The target is a protein from Bacillaceae annotated as an ABC transporter permease, and the sequence used here may be just one domain of it.

Target sequence: MGIRKECKCKSSAFRAVNTATSIPFPVANTFGRVLFSNEQFDLANEYNPATSTFVAKTAGIYFFTSAIIFRPNNLNVDYEVQLQFTVNGSAPDVEVDYTGFNAAIFNVVEVNDILRLNAGDRVEVIALSTTPGSILADSRVRFAGARFPSPTA

The binder is a helical miniprotein of 93 residues that starts as: GKERIMNRKISLEELKKLLIKAYGEDENSIKEVDLYIKNVALIVKEEKEISYDELIMFGINLSYQYKAKGISEDEFIKRLLEAYEELVEKEEQ

Structure prediction before any mutation:
Amino acid sequence: MGIRKECKCKSSAFRAVNTATSIPFPVANTFGRVLFSNEQFDLANEYNPATSTFVAKTAGIYFFTSAIIFRPNNLNVDYEVQLQFTVNGSAPDVEVDYTGFNAAIFNVVEVNDILRLNAGDRVEVIALSTTPGSILADSRVRFAGARFPSPTA
Amino acid sequence: GKERIMNRKISLEELKKLLIKAYGEDENSIKEVDLYIKNVALIVKEEKEISYDELIMFGINLSYQYKAKGISEDEFIKRLLEAYEELVEKEEQ
């Protein structure tokens, strides 16, 4: 029989945004966590909006996306912004996805990745700027992801 | 837990005091929290009331950026929320 069986695991997808308050980044060249407290959906109850932490309940292959809008305190300097995921709190051991521009006013930065996770793995978002500033409270500041279907063990 | 504590909003000045209690009360720690609060003041108006969820967000943000204290994020937030609970209990006198 050539018909594929339906996936037995619960669907995994979530989306959260930052609309509550801007996130300060007062120290240049220092990573800070990006926080997304407004959960829009979370199909498998894997996202904690209080800490902005995704914890995979099922081992698998996951897609993640995040975007921020950065506002520098000094609008007259060139600067760079880095945005990346961490897995289990580790930034040095994870490939850093860097997307930053010398923008005229505000820097919009976006990162996407496909990650193999074990059950219990934590995924969070961190950012760094070469100049002090903040990440805006805006619905375009987001953290989202989904697990690819795995119809067979 | 007692959910009614979670509804007491705080001022920016109260946020500073709570962060000092959680972060450290030595001179250097106070200077670091003061710098952080000055940056928060650029984003929020002085009269803004800060919600319980915002307190947690600022706590996580400060604890991550100033890891030099060797305190885990979880332990820092625990200290912060204990200080918040003490603030609320003091007002019920």
């Amino acid at each position: 029989m050539g018909i594929r069986k339906e996936c037995k695991c619960k669907s995994s997808a979530f989306r959260a945004v930052n609309t509550a308050t801007s996130i300060p980044f007062p120290v240049a060249n220092t990573f800070g966590r990006v926080l997304f407290s407004n959960e829009q959906f979370d199909l498998a109850n894997e996202y904690n909006p209080a800490t902005s932490t995704f914890v995979a309940k099922t081992a698998g292959i996951y897609f993640f996306t995040s975007a921020i809008i950065f506002r520098p305190n000094n609008l007259n300097v060139d600067y760079e912004v880095q945005l990346q995921f961490t897995v289990n709190g580790s930034a040095p051991d994870v490939e850093v996805d860097y997307t930053g521009f010398n923008a005229a006013i505000f820097n919009v930065v976006e990162v996407n990745d496909i990650l193999r996770l074990n059950a219990g793995d934590r995924v969070e978002v961190i950012a760094l700027s070469t100049t002090p500033g903040s990440i805006l409270a805006d619905s375009r500041v987001r953290f989202a992801g989904a697990r690819f279907p795995s119809p067979t063990a | 837990g007692k959910e009614r504590i979670m509804n007491r909003k705080i001022s920016l000045e109260e946020l500073k005091k709570l962060l000092i209690k959680a972060y450290g009360e030595d001179e250097n720690s106070i200077k670091e929290v003061d710098l952080y609060i000055k940056n928060v003041a650029l984003i929020v108006k002085e009269e803004k009331e800060i919600s319980y969820d915002e307190l947690i967000m600022f706590g996580i943000n400060l604890s991550y950026q100033y890891k030099a204290k060797g305190i885990s994020e979880d332990e820092f937030i625990k200290r912060l929320l204990e200080a918040y609970e003490e603030l609320v209990e003091k007002e019920e006198q």

The site is made of strands and loops. It centres on the target's Thr21 to Leu35, a stretch that includes the nonpolar rings of Pro24, Phe25, Pro26 and Phe31 and the charged Arg33, with Thr51, Asn73, Ile126 and Ser134 alongside. The binder meets it mainly with helices 3 and 4. All structures and binding effects described here are predictions, and nothing has been measured. Each candidate is made from, and compared with, the best design so far, called the incumbent. Edits are always to the binder.

The first candidate has alanine in place of Val40, on helix 3, and aspartate in place of Phe58, on helix 4. Val40 grazes the target's Pro24, while Phe58 rests against it. The pair is expected to hurt binding, and the starting design stays. No reliable complex emerges, but a plausible reading is that a proline ring is better served by nonpolar bulk than by a methyl group and a carboxylate.

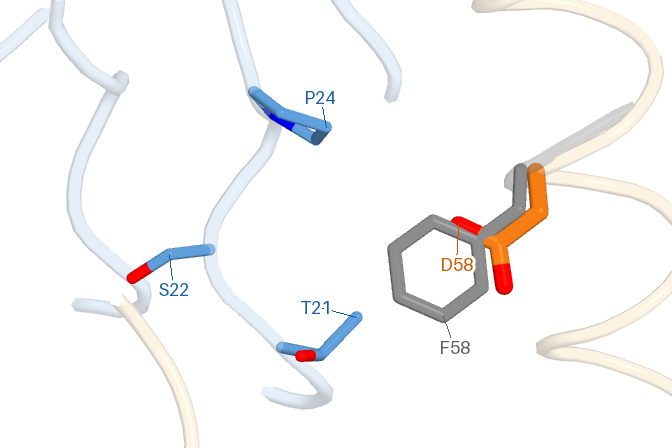
Aspartate (orange) in place of Phe58 (gray), overlaid on the incumbent's pose, with the target's Thr21, Ser22 and Pro24 in blue. Here and below, any dashes link polar atoms that lie close in one sampled model; the text counts only contacts that most of the models share.

Next come tyrosine in place of Ile43 and valine in place of Gln65. From helix 3, Ile43 touches the target's Ser22, Pro24 and Ser134. From helix 4, Gln65 hydrogen-bonds to the target's backbone at Pro24 and lies against Phe25 and Gly32. These edits are expected to hurt and are dropped. The candidate cannot be placed with confidence. Valine's side chain cannot form that hydrogen bond, and tyrosine may be too bulky, so either could be responsible.

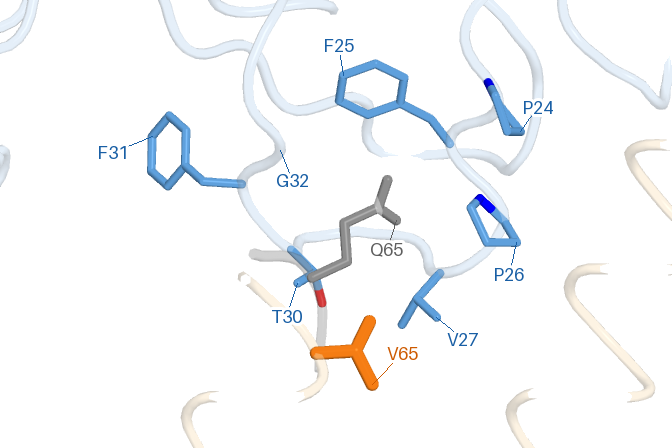
Valine in place of Gln65, overlaid on the incumbent's pose, near the target's Pro24, Phe25 and Gly32.

On helix 4, a candidate puts methionine in place of Glu54 and phenylalanine in place of Tyr64. Glu54 only brushes the target's Ala20 and Thr21, whereas Tyr64 sits against its Phe31, Gly32, Arg33 and Ile126. The prediction is that the combination hurts, and its binding position is uncertain. Both edits remove polar groups, but there are no contacts to show which loss matters.

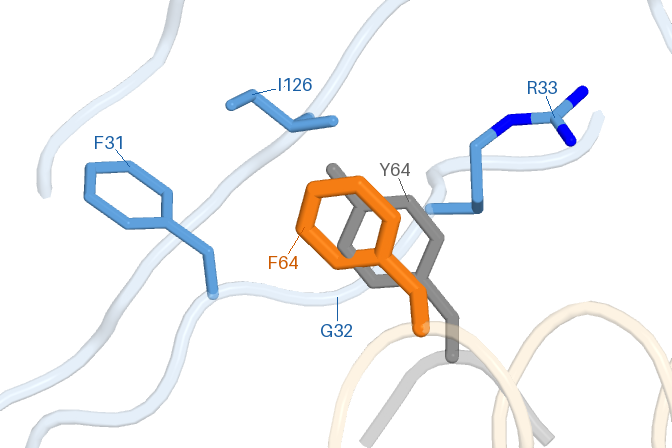
Phenylalanine in place of Tyr64, with the target's Phe31, Gly32, Arg33 and Ile126.

Another candidate carries glutamine in place of Asn39 and lysine in place of Asp53. Asn39, on helix 3, touches the target's Pro26 and hydrogen-bonds to its Asn73. Asp53, on helix 4, has no lasting contact. Together the edits are expected to help greatly, and this becomes the incumbent.

Gln39 keeps both old contacts, reaches the target's Pro24 and Gly133, and adds hydrogen bonds to Ser134 and the Gly133 backbone. Lys53 skims the target's Ser37, while the binder's Asn61 stops packing against Pro24. Glutamine is one methylene longer than asparagine, which probably brings its amide within reach of the target's strand. That is the more visible explanation, although the charge reversal at position 53 may contribute too.

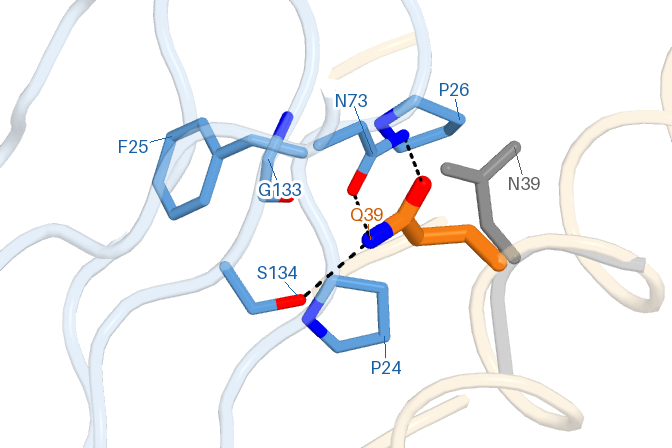
Glutamine in place of Asn39, with the target's Pro24, Pro26, Asn73, Gly133 and Ser134.

From there, a candidate takes asparagine in place of Ile43, valine in place of Ile50 and leucine in place of Ile77. Ile43 lies against the target's Ser22, Pro24 and Ser134. Ile50, in a loop, and Ile77, on helix 5, make no consistent contact. The set is expected to help, and all three edits are carried forward.

Asn43 still touches the target's Ser22 and now hydrogen-bonds to Ser134, while the other two positions remain off the interface. Elsewhere, the binder's Leu35 settles onto the target's Pro26, and the binder's Asn61 gains a hydrogen bond to the Arg33 backbone. A small amide plausibly suits two serines better than a hydrocarbon does, though its effect is not isolated.

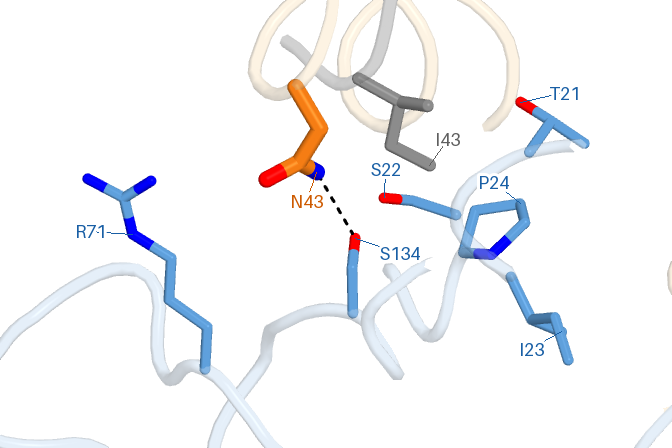
Asparagine in place of Ile43, with the target's Ser22, Pro24 and Ser134.

Tyrosine in place of Gln39 is then paired with glycine in place of Tyr64. Gln39 holds the hydrogen bonds to the target's Asn73, Gly133 and Ser134, and Tyr64 covers its Phe31 to Arg33 and Ile126. This is expected to hurt badly, and no trustworthy pose results. A rigid ring is unlikely to reproduce the amide's bonds, while glycine removes a broad packing surface and tends to loosen helices.

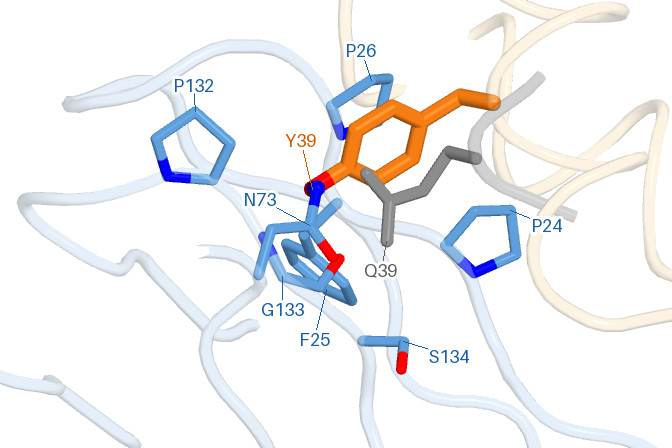
Tyrosine in place of Gln39, with the target's Pro26, Asn73, Gly133 and Ser134.

The following candidate has glutamine in place of Leu42, which lightly touches the target's Asn73 from helix 3, and glutamate in place of Tyr64, the ring against the target's Phe31 and Arg33. The edits are predicted to hurt severely, leaving the complex poorly defined. Glutamate might seem a natural partner for arginine, but charge probably cannot substitute for aromatic packing here. The edit at position 42 may share the blame.

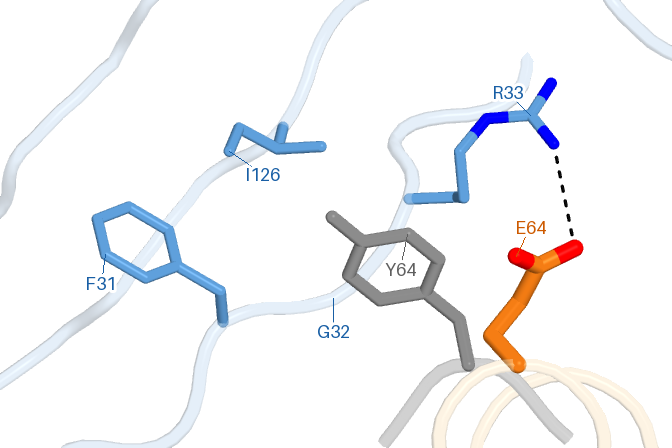
Glutamate in place of Tyr64, with the target's Phe31, Gly32, Arg33 and Ile126.

A single edit puts isoleucine in place of Gln65, which bonds to the target's Pro24 backbone and touches Phe25, Thr30 and Gly32. It is expected to hurt a great deal. With no dependable pose, the reason must be inferred: isoleucine offers the target's backbone no polar partner, and its branched shape may fit poorly where a slender side chain lay.

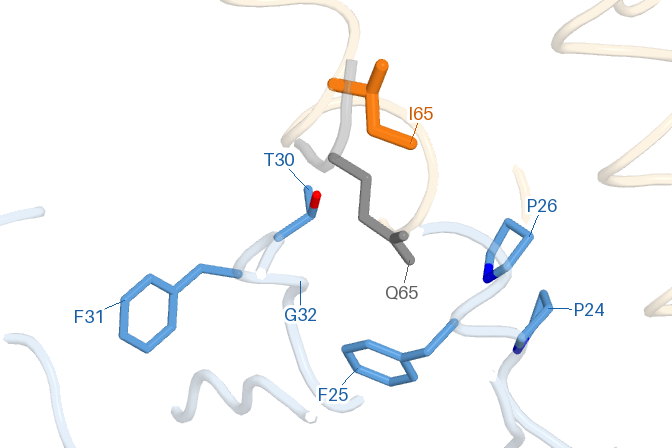
Isoleucine in place of Gln65, overlaid on the incumbent's pose, near the target's Pro24, Phe25, Thr30 and Gly32.

Now the binder receives glutamate in place of Leu35 and glycine in place of Lys48. Leu35 rests on the target's Pro26 from helix 3, and Lys48, in a loop, grazes the target's Ala20 and Thr21. The expectation is that they hurt substantially. Neither new residue keeps a steady contact, and the binder's Gln39 loses its hold on Pro24 and Gly133. The binder's Glu73 also ends up near the target's similarly charged Glu124. Losing a nonpolar contact, loosening the loop, or both may shift the whole binder.

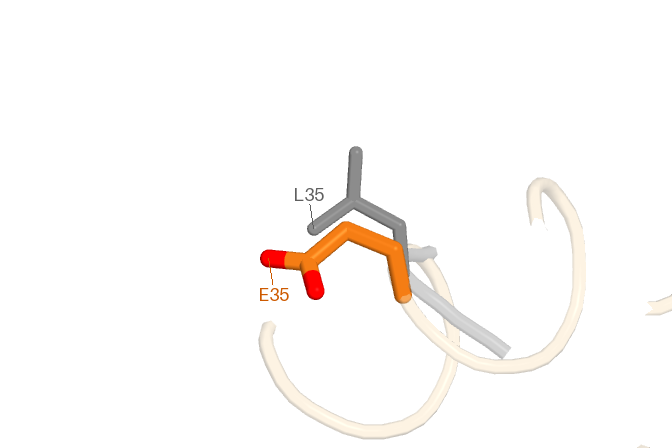
Glutamate in place of the binder's Leu35, with the incumbent overlaid on the new pose and no target residue near enough to draw.

Three binder edits follow together: glutamine in place of Leu35, methionine in place of Phe58 and valine in place of Ile60. On the target, the first of these residues touches Pro26, the second Thr21 and Pro24, and the third Arg33, Leu35 and Thr51. The trio is expected to hurt greatly. Val60 keeps the same partners, but Gln35 only skims Pro26 and Val27, and Met58 loses steady contact. The binder's Gln65 also loses its backbone hydrogen bond, and Tyr64 slips off the target's Gly32. Poorer coverage of the two prolines seems the likeliest cause.

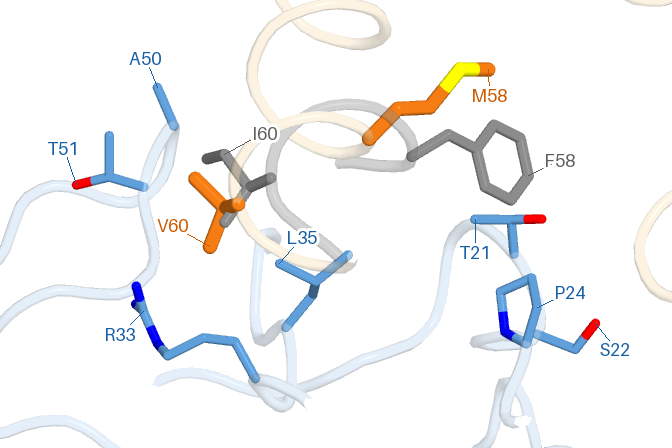
Valine in place of Ile60 and methionine in place of Phe58, with the target's Thr21, Pro24, Arg33, Leu35 and Thr51.

The next candidate has isoleucine in place of Lys53, which in the incumbent lies against the target's Ser37. This edit is expected to help, and the candidate takes over as incumbent. Ile53 makes only slight contact with Ser37, so the contacts do not explain the gain. The result does suggest that position 53 has no need of a positive charge.

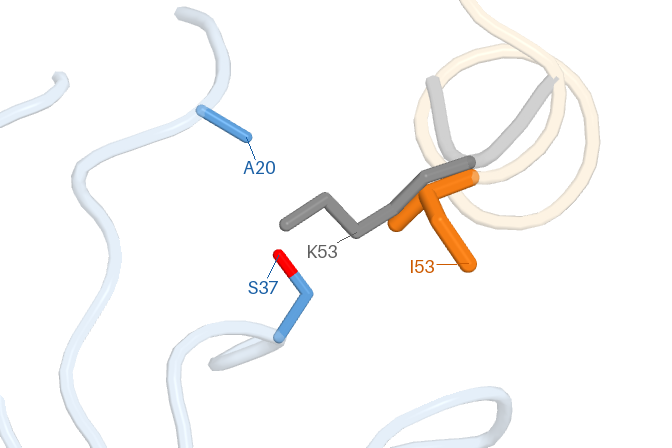
Isoleucine in place of Lys53, with the target's Ala20 and Ser37.

Further along helix 4 comes leucine in place of Asn61, which touches the target's Ile23 and hydrogen-bonds to its Arg33 backbone. The swap is predicted to hurt sharply. Leu61 lies against the target's Ile23, Arg33 and Leu35, but the hydrogen bond is gone. The binder's Met57, Phe58 and Gln65 also lose packing against Ala20, Pro24 and Phe25, respectively. Leucine resembles asparagine in shape, so the amide probably matters, perhaps by holding the helix in register.

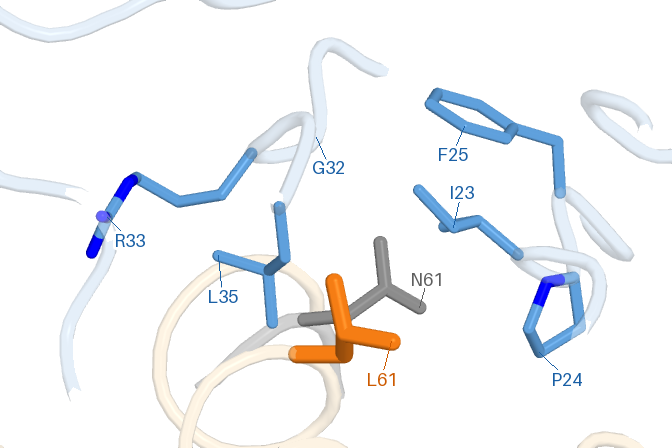
Leucine in place of Asn61, with the target's Ile23, Arg33 and Leu35.

Another lone edit puts glycine in place of Gln65, the partner of the target's Pro24 backbone, Phe25, Thr30 and Gly32. It is expected to hurt, and the incumbent stands. Gly65 just brushes the target's Thr30 and Phe31, and the binder's Asn43 loses its contacts with Ser22 and Ser134. Glycine, valine and isoleucine all lack a side-chain amide, which points to the missing hydrogen bond as a shared problem.

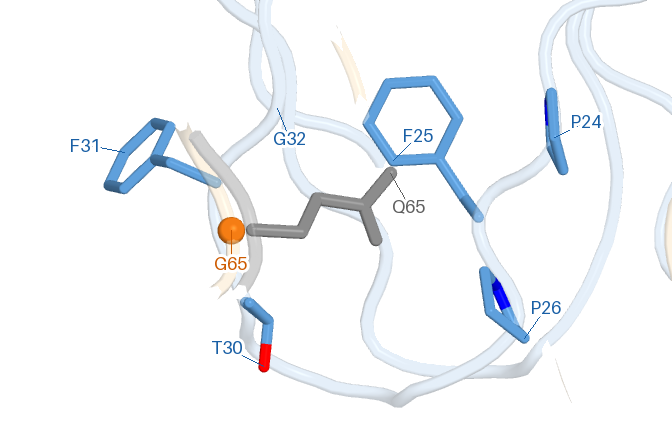
Glycine in place of Gln65, with the target's Pro24, Phe25, Thr30 and Phe31.

On helix 3, a candidate combines methionine in place of Tyr36, methionine in place of Val40 and histidine in place of Asn43. Tyr36 spans the target's Pro24 and Pro26, Val40 meets Pro24, and Asn43 touches Ser22 while bonding to Ser134. These edits are expected to hurt heavily, and no convincing binding position is found. Flexible methionines may cover the prolines less snugly, and histidine may not match asparagine's hydrogen-bond geometry, but the effects cannot be separated.

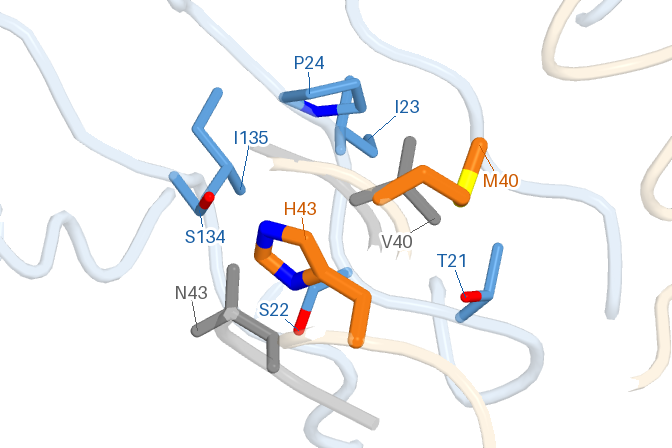
Histidine in place of Asn43 and methionine in place of Val40, overlaid on the incumbent's pose, near the target's Ser22, Pro24 and Ser134.

Aspartate in place of Ile60 comes with aspartate in place of Tyr66. Ile60, on helix 4, sits against the target's Arg33, Leu35 and Thr51, while Tyr66, in the loop beyond, grazes its Pro26 and Val27. The pair is expected to hurt badly and is not kept. The pose is unresolved, but short, charged side chains probably pay too much to shed water beside these largely nonpolar surfaces, even with an arginine nearby.

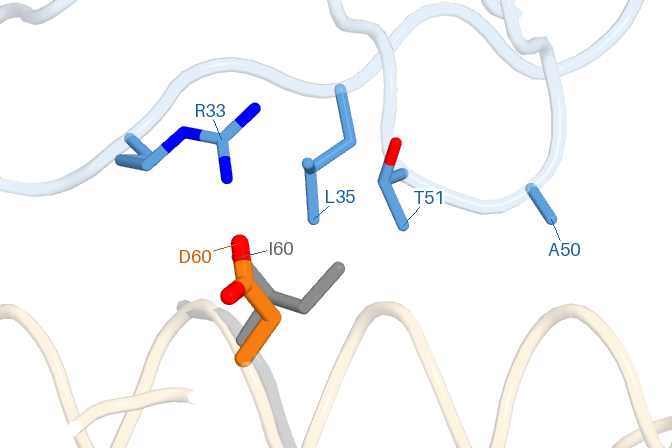
Aspartate in place of Ile60, overlaid on the incumbent's pose, near the target's Arg33, Leu35, Ala50 and Thr51.

The best design overall is therefore the incumbent carrying Gln39, Asn43, Val50, Ile53 and Leu77. Its interface is modelled with confidence, and it is predicted to bind far better than the starting design.

Final sequence: GKERIMNRKISLEELKKLLIKAYGEDENSIKEVDLYIKQVALNVKEEKEVSYIELIMFGINLSYQYKAKGISEDEFLKRLLEAYEELVEKEEQ

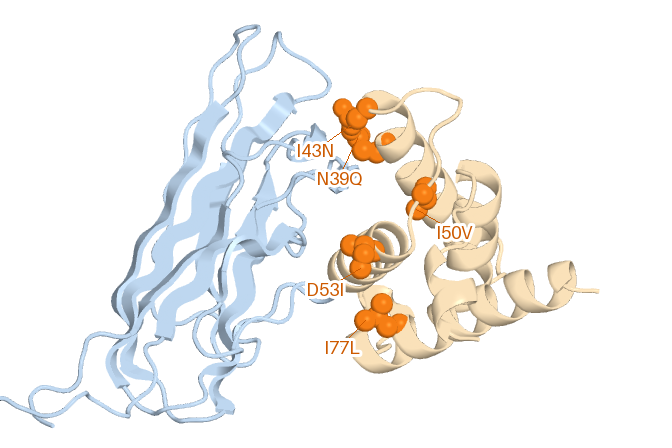
The final complex, with the target in pale blue, the binder in pale orange and the side chains that differ from the start as orange spheres.

For this target, the predictions favor nonpolar packing combined with well-placed amides. The binder's Leu35, Tyr36, Val40 and Phe58 supply aliphatic or aromatic cover for the target's Pro24 and Pro26. Nonpolar Met57 and Ile60 meet the target's Leu35, aromatic Tyr64 lies over its Phe31 to Arg33, and the binder's Glu73 forms a salt bridge with that arginine, although positions 57 and 73 are never varied. The favored amides are glutamine at 39 and asparagine at 43, directed toward the target's Ser134, and asparagine at 61 and glutamine at 65, bonded to the target's backbone.

Single edits give the firmest evidence, supporting the amides at 61 and 65 and isoleucine over lysine at 53. The other preferences rest on combined edits. On balance, the predictions advise against trading backbone hydrogen bonds for hydrophobic bulk, stripping away the aromatic rings, or putting acidic side chains at binder positions 35, 58, 60 and 64.